The starting design is a 64-residue minibinder that rests against CasB, a putative CRISPR Cascade complex protein from Anaerococcus, using the end of its first helix, the following loop, and its second and third helices. All structures and outcomes here are computed predictions, and none is a measurement.

Target sequence: MNKETNVYKTSKHILTYLENTKKESSTKAILAQLRNSINKDLGENIESLAFIFSMIPEDKLGTGKNLNYYEQTILTTLQLYAIYQQGVDRSVIYRNEDFPYKSLGQSLRSLRNPEDKSANKSVDLRFNSLISSPNYRMLEYRLRQIIKLLKAKSEEQVDFFSLSNDLYAYLLGDVNPIRIKWARDYYWNITR

Starting design: QVLTDEEAARFFDEHGIDEDDFDEDPEAIVRLIRRHFPNFSFADGEDELRDFLLEVLRRRRDRQ

Backbone model:
Amino acid sequence: MNKETNVYKTSKHILTYLENTKKESSTKAILAQLRNSINKDLGENIESLAFIFSMIPEDKLGTGKNLNYYEQTILTTLQLYAIYQQGVDRSVIYRNEDFPYKSLGQSLRSLRNPEDKSANKSVDLRFNSLISSPNYRMLEYRLRQIIKLLKAKSEEQVDFFSLSNDLYAYLLGDVNPIRIKWARDYYWNITR
Amino acid sequence: QVLTDEEAARFFDEHGIDEDDFDEDPEAIVRLIRRHFPNFSFADGEDELRDFLLEVLRRRRDRQ
């Protein structure tokens, strides 16, 4: 069941700030740092981490050598947003008062042509690869690839807040419910 | 094997798991602990494990 968890609320707070300030030079620099932080060690990501640590509630900050699950979820979510928003003047964040939650599977469904199933073979293979990811690192890589495809092929808005909640659940080990939810929403036949 | 307070607390600290996570979904936290510590046992069952984990999280918060 979708809900406003702590990670959902934090991602909403941070992303709302970034979206509202996206034309400012300081925010453009933060978004570029987030994109450049992909596949880099923690010591190479100082600027991105400084921003994230300043925005996360103090009681959620880690004390160890590695990012905790909360910090990692926020980093991944912001990196995906930074990629998706790049070079686009419109808002890319899904917001709806009546239907506040939109799964990644719902957003990715926009890549399918329901009237020509043969045209969907390539995107379906990529989606199936995404949900079959063996670990979080591969999930992140495949998320980046499919979100770039979504950006290139659509003007779809993404619910990054719900996405952050799903990523956190994935890190906690509840992988199969996330896979099933995304697959059900992706393969839903909208002509019914 | 018996899961000690110190082992559970260290795991929770390492991954940033707190009482809020437990309040949001206690079953997820129980499943997470069982996955990470597959050889531990409590003689008493799942309700006692849940109570133990909540107590660990409350003591961790009080130390902070």

The binder's H15 lies against the target's Y69, while its I17 and L32 rest on the target's L172. On the acidic stretch between them, binder D18 and D20 form salt bridges with target K60, D21 hydrogen-bonds to target Y168, and E24 meets the target's N-terminal segment. From helix 3, binder R31 pairs with target D174, and R35 reaches the backbone of target L172. This is the initial working design, and a variant replaces it only by doing better.

E24D shortens a helix 2 glutamate that packs on the target's T5 and hydrogen-bonds with its K3 and N6. Is this variant predicted to gain or lose affinity compared with the working design? It loses predicted affinity, and E24 stays. No reliable pose emerges, so there are no new contacts to explain why so small a change is costly in this setting.

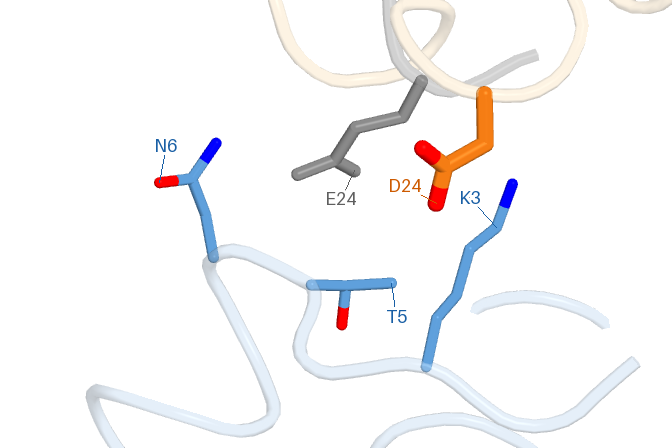
E24D laid onto the earlier pose beside target K3, T5 and N6, with the old side chain gray, the new one orange and target residues blue. Dashes in these pictures mark polar contacts in a single prediction; the text follows the consensus of the predictions, so the two can differ.

D20E lengthens a helix 2 aspartate that pairs with the target's K60 and lies near the like charge of its D59. Does it make the modelled association less stable? Yes, the association becomes less stable, and the binder's placement is uncertain. Since the charge is unchanged, the extra length may position it poorly between the target's lysine and aspartate.

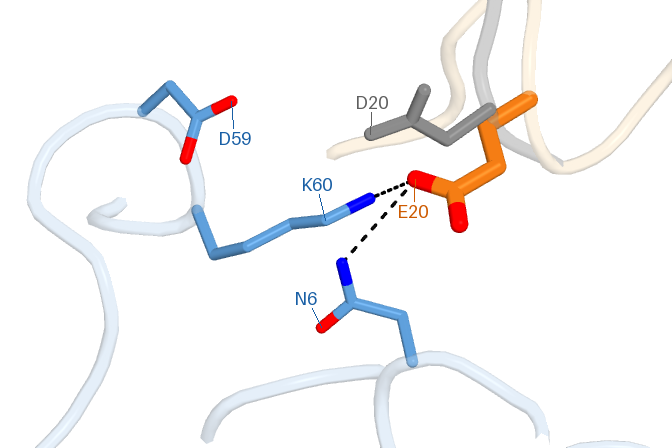
D20E with target N6, D59 and K60.

H15L+L32N changes the histidine that packs on the target's Y69 and shares a backbone hydrogen bond with it, along with the helix 3 leucine that rests on target L172. Does the pair leave predicted binding intact? No, it impairs binding, and no trustworthy pose results. A polar asparagine is plausibly a poor partner for a leucine, but either mutation could be responsible.

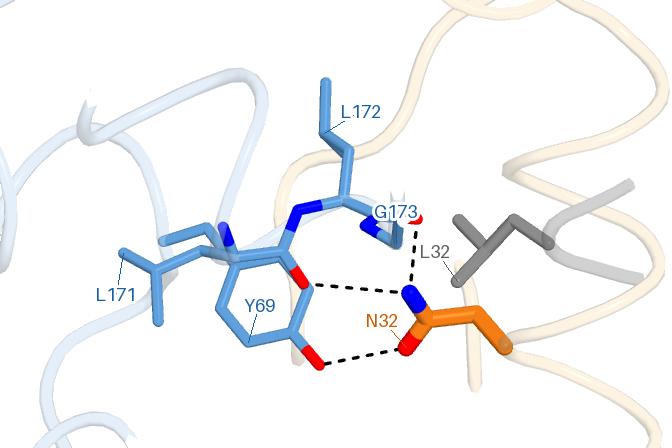
L32N with target Y69, L171, L172 and G173.

A28I enlarges a helix 3 alanine that only grazes the target's D174. If we swap it in, is the binder expected to hold on any differently? Yes, its predicted hold is far weaker, with no dependable pose. A branched side chain may not have room among the neighbours it has in this design.

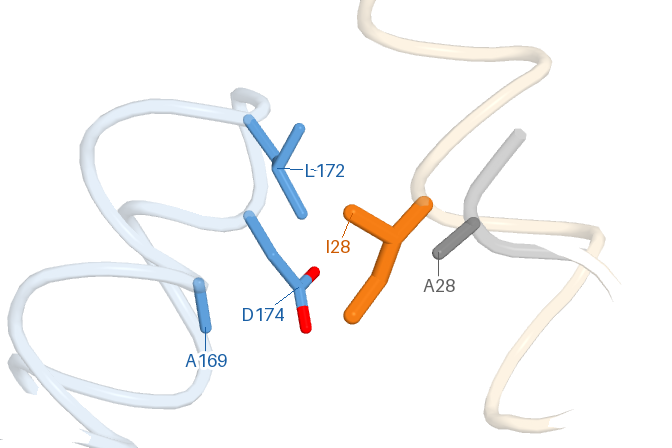
A28I with target A169, L172 and D174.

D20N removes the charge from the aspartate that sits between the target's K60 and D59. Does predicted affinity rise or fall? It falls, and the pose is again uncertain. Asparagine would relieve repulsion from D59 but give up the salt bridge to K60. Together with D20E, this suggests that the starting pose depends on both the charge and the reach of aspartate.

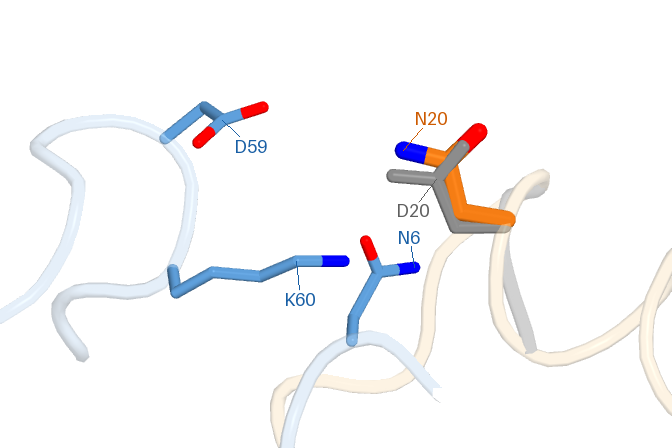
D20N laid onto the earlier pose beside target N6, D59 and K60.

E24F puts an aromatic ring in place of the glutamate that touches the target's K3, T5 and N6. Is the computed complex less stable for it? Yes, it is less stable and has no well-defined pose. Phenylalanine cannot form side-chain hydrogen bonds as glutamate does, and its bulk probably suits this polar patch poorly.

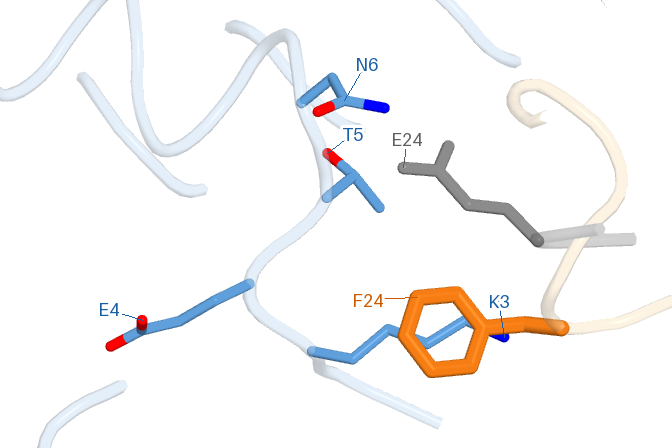
E24F laid onto the earlier pose beside target K3, E4, T5 and N6.

H15A trims away the ring that packs on the target's Y69 at the end of binder helix 1. Does predicted binding survive? Yes, and it improves, so this variant becomes the working design. The binder shifts, and A15 makes a backbone hydrogen bond to target Y168. Binder E14 takes over the backbone pairing with target Y69, while D13 and G16 gain hydrogen bonds to target T63 and K60, respectively. Binder I17, D20 and D21 give up their respective interactions with target L172, K60 and Y168. The small side chain probably lets this stretch of backbone settle more snugly against the target.

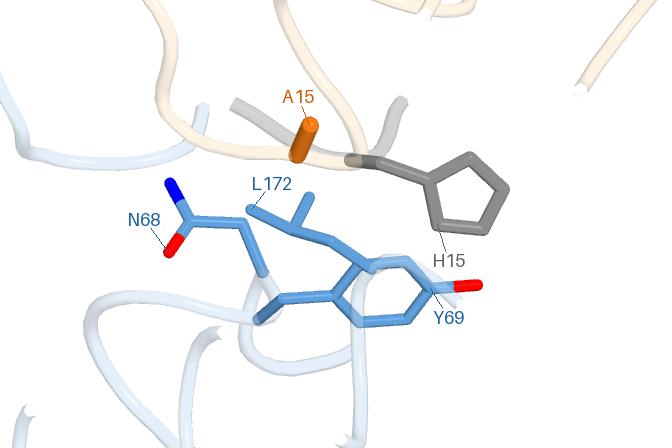
H15A with target N68, Y69 and L172.

E14Q+A15R+Q64R alters the two residues whose backbones bond to the target's Y69 and Y168, plus the C-terminal glutamine that brushes target D59, L61 and T63. Does the binder's modelled hold change? Yes, it becomes far weaker, and no pose can be trusted. Arginine at position 15 would restore bulk where trimming helps, which makes it a suspect, though the three mutations are not separated here.

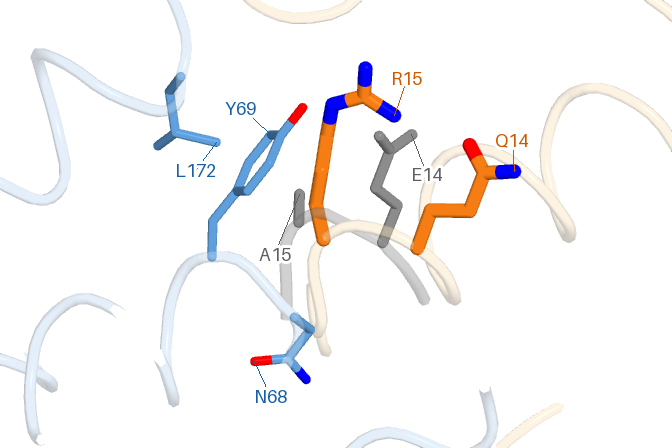
A15R and E14Q laid onto the earlier pose beside target N68, Y69 and L172.

D13L+E14K+Q64L replaces the hydrogen-bond partner of the target's T63, the backbone partner of its Y69, and the lightly touching C-terminal residue. Does this variant gain or lose predicted affinity? Neither; affinity is about the same, and the working design stands. Binder K14 keeps the backbone pairing and adds packing and another hydrogen bond with target Y69. However, L13 only skims target T63 and N68, L64 finds no lasting partner, and binder D18 stops packing on target D59. The gains and losses may cancel.

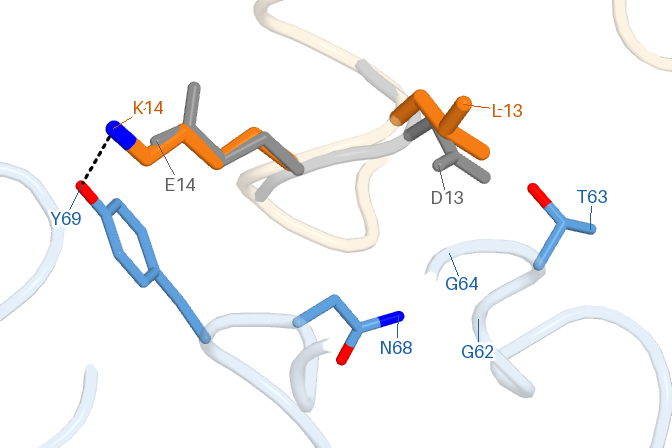
E14K and D13L with target G62, T63, G64, N68 and Y69.

I17Y+R35N changes a loop isoleucine now in faint contact with the target's K60 and Y168, and a helix 3 arginine now paired with its D174. Does the predicted association become less stable? Yes, much less stable, with no reliable pose. Asparagine cannot keep the salt bridge and tyrosine may crowd the loop, but their shares of the loss are unknown.

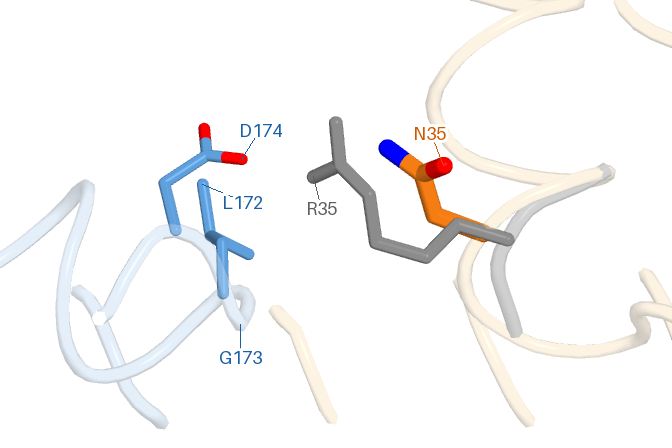
R35N laid onto the earlier pose beside target L172, G173 and D174.

Q64R, on its own, replaces the terminal glutamine that brushes the target's D59, L61 and T63. Does it leave modelled binding intact? Yes, and it improves it, so R64 joins A15 in the working design. The arginine hydrogen-bonds to the backbone of target E58 and L61, and binder D20 is no longer close to target D59. A long, positive hydrogen-bond donor plausibly suits this acidic edge. The result also points to E14Q, A15R or both as the trouble in the earlier variant containing Q64R.

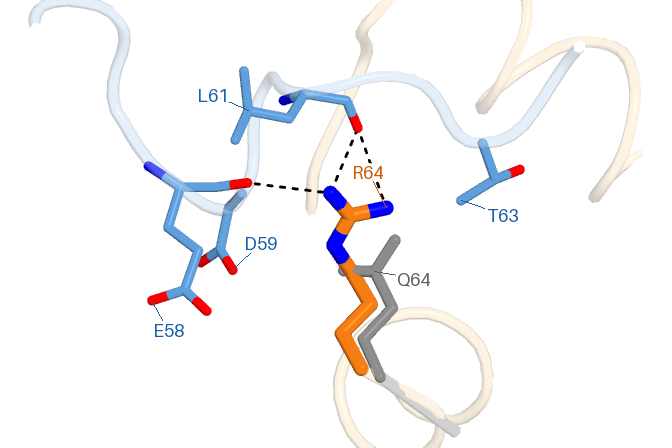
Q64R with target E58, D59, L61 and T63.

E24D returns in a design where the glutamate only grazes the target's E4. With it swapped in, is the binder predicted to hold on any differently? Yes, it holds on far less well, and E24 is kept. D24 has no persistent target contact. Binder R35 gains packing on target D174, but D18 stops packing on target D59 and K60, and R64 loses its bond to target E58. These distant changes suggest that the whole binder sits differently, although the local contacts do not say why.

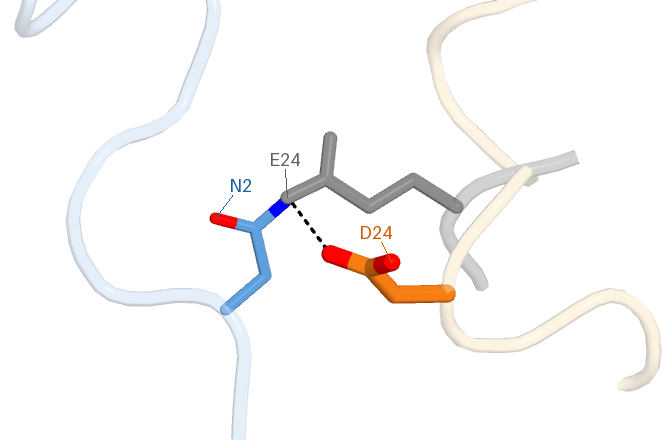
E24D near target N2, with the old binder laid onto the new pose.

E14R+D18T changes the backbone partner of the target's Y69 and a loop aspartate that packs on target D59 and K60, attracted to the lysine but close to the other's negative charge. Is affinity expected to rise or fall? It is predicted to rise, and both mutations enter the working design. R14 keeps the backbone pairing and, like lysine before it, adds packing and a hydrogen bond with Y69. T18 keeps the packing while shedding both the salt bridge and the repulsion. Elsewhere, binder H36 bonds to the backbone of target L172, and binder D20 again nears target D59. Better coverage of the tyrosine and a neutral residue beside D59 could each contribute.

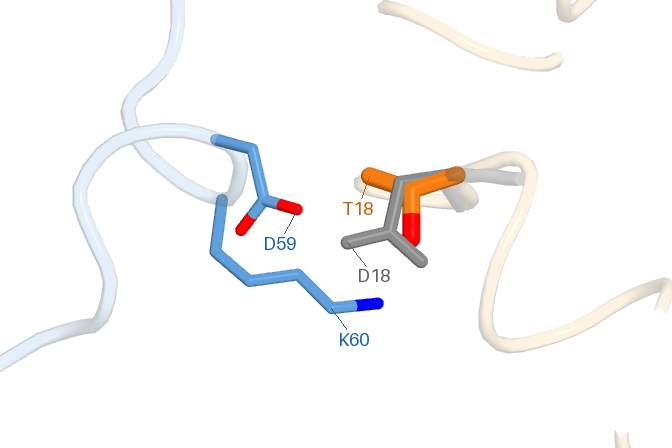
D18T with target D59 and K60.

R14H+G16A+L32F replaces the arginine on the target's Y69, the loop glycine whose backbone bonds to its K60, and the leucine on its L172. Does this destabilize the modelled complex? Yes, the complex is less stable, and the variant is set aside. A16 adds packing on target K60 and Y70, F32 spreads over target A169, L172 and D174, and binder R31 pairs with D174. But H14 lacks the additional hydrogen bond to Y69, and binder T18, H36 and R64 lose interactions with target K60, L172 and L61, respectively. The added bulk may improve local packing at the expense of the overall fit.

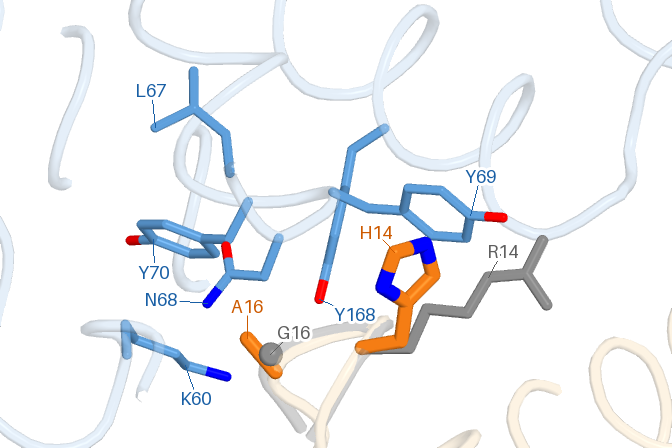
G16A and R14H with target K60, L67, N68, Y69, Y70 and Y168.

E24D+A28I+L32A changes the glutamate that grazes the target's E4, an alanine with no lasting target contact, and the leucine on target L172. Does predicted binding remain intact? Yes, and it improves, making this the working design. D24 engages target K3, T5 and N6, I28 packs on target A169, L172 and D174, and A32 still touches L172. Binder A15 gains packing on target Y69 and a backbone pairing with Y70, and G16 bonds to target Y168. Binder H36 loses its bond to L172, while D20 is clear of target D59.

E24D and A28I each do harm alone in earlier designs, so their setting matters. Positions 28 and 32 are one helical turn apart, and shrinking one may make room for enlarging the other, though no variant isolates that exchange.

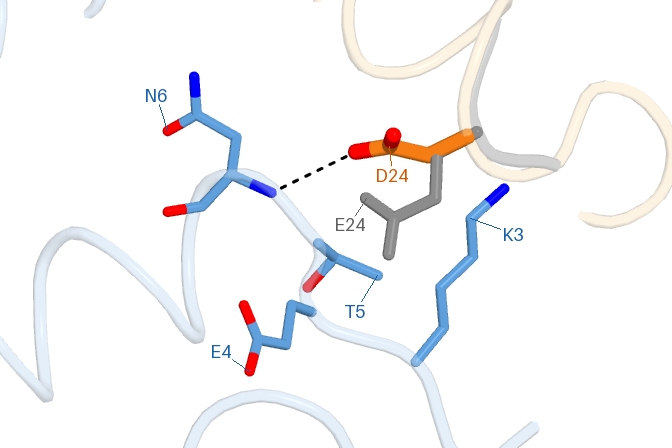
E24D beside target K3, E4, T5 and N6, with the old binder laid onto the new pose.

The best design overall carries E14R+H15A+D18T+E24D+A28I+L32A+Q64R. It is predicted to bind far better than the starting design, and its modelled interface is well defined.

Final design: QVLTDEEAARFFDRAGITEDDFDDDPEIIVRAIRRHFPNFSFADGEDELRDFLLEVLRRRRDRR

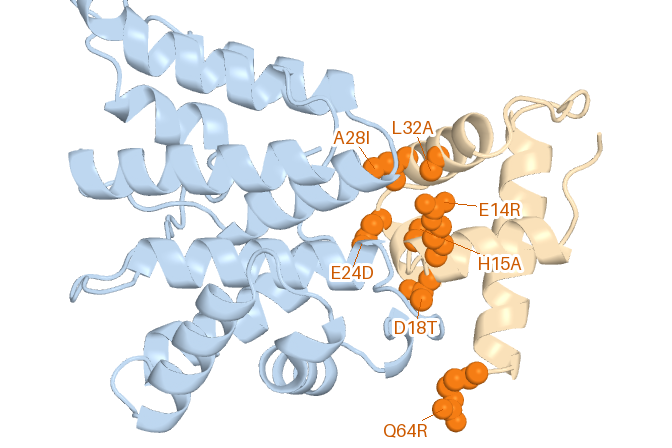
The whole final complex, with the target pale blue, the binder pale orange and side chains that differ from the start shown as orange spheres.

The predictions favor a binder whose residues 14 to 16 lie close enough to make backbone hydrogen bonds with the target's Y69, Y70, Y168 and K60. That goes with a long, basic side chain at 14, alanine at 15 and glycine at 16. Variants with added bulk at 15 or 16 fare worse, though always alongside other mutations. Beside target D59 and K60, the favored arrangement has a neutral threonine at binder position 18, with D21 supplying the salt bridge. Binder D20 and D24 meet the target's N-terminal segment around N6. Neither replacement tried at 20 helps, and aspartate at 24 is favored only together with the changes at 28 and 32.

On the target's A169 and L172 patch, the predictions favor hydrophobic cover from binder I17, I28 and a small A32, with R31 and R35 pairing with the neighbouring target D174. Arginine at 64 helps when introduced alone, although it is not among the final design's main contacts. They disfavor a ring at 24, isoleucine at 28 with no accompanying change, and the combinations that put asparagine at 32 or 35.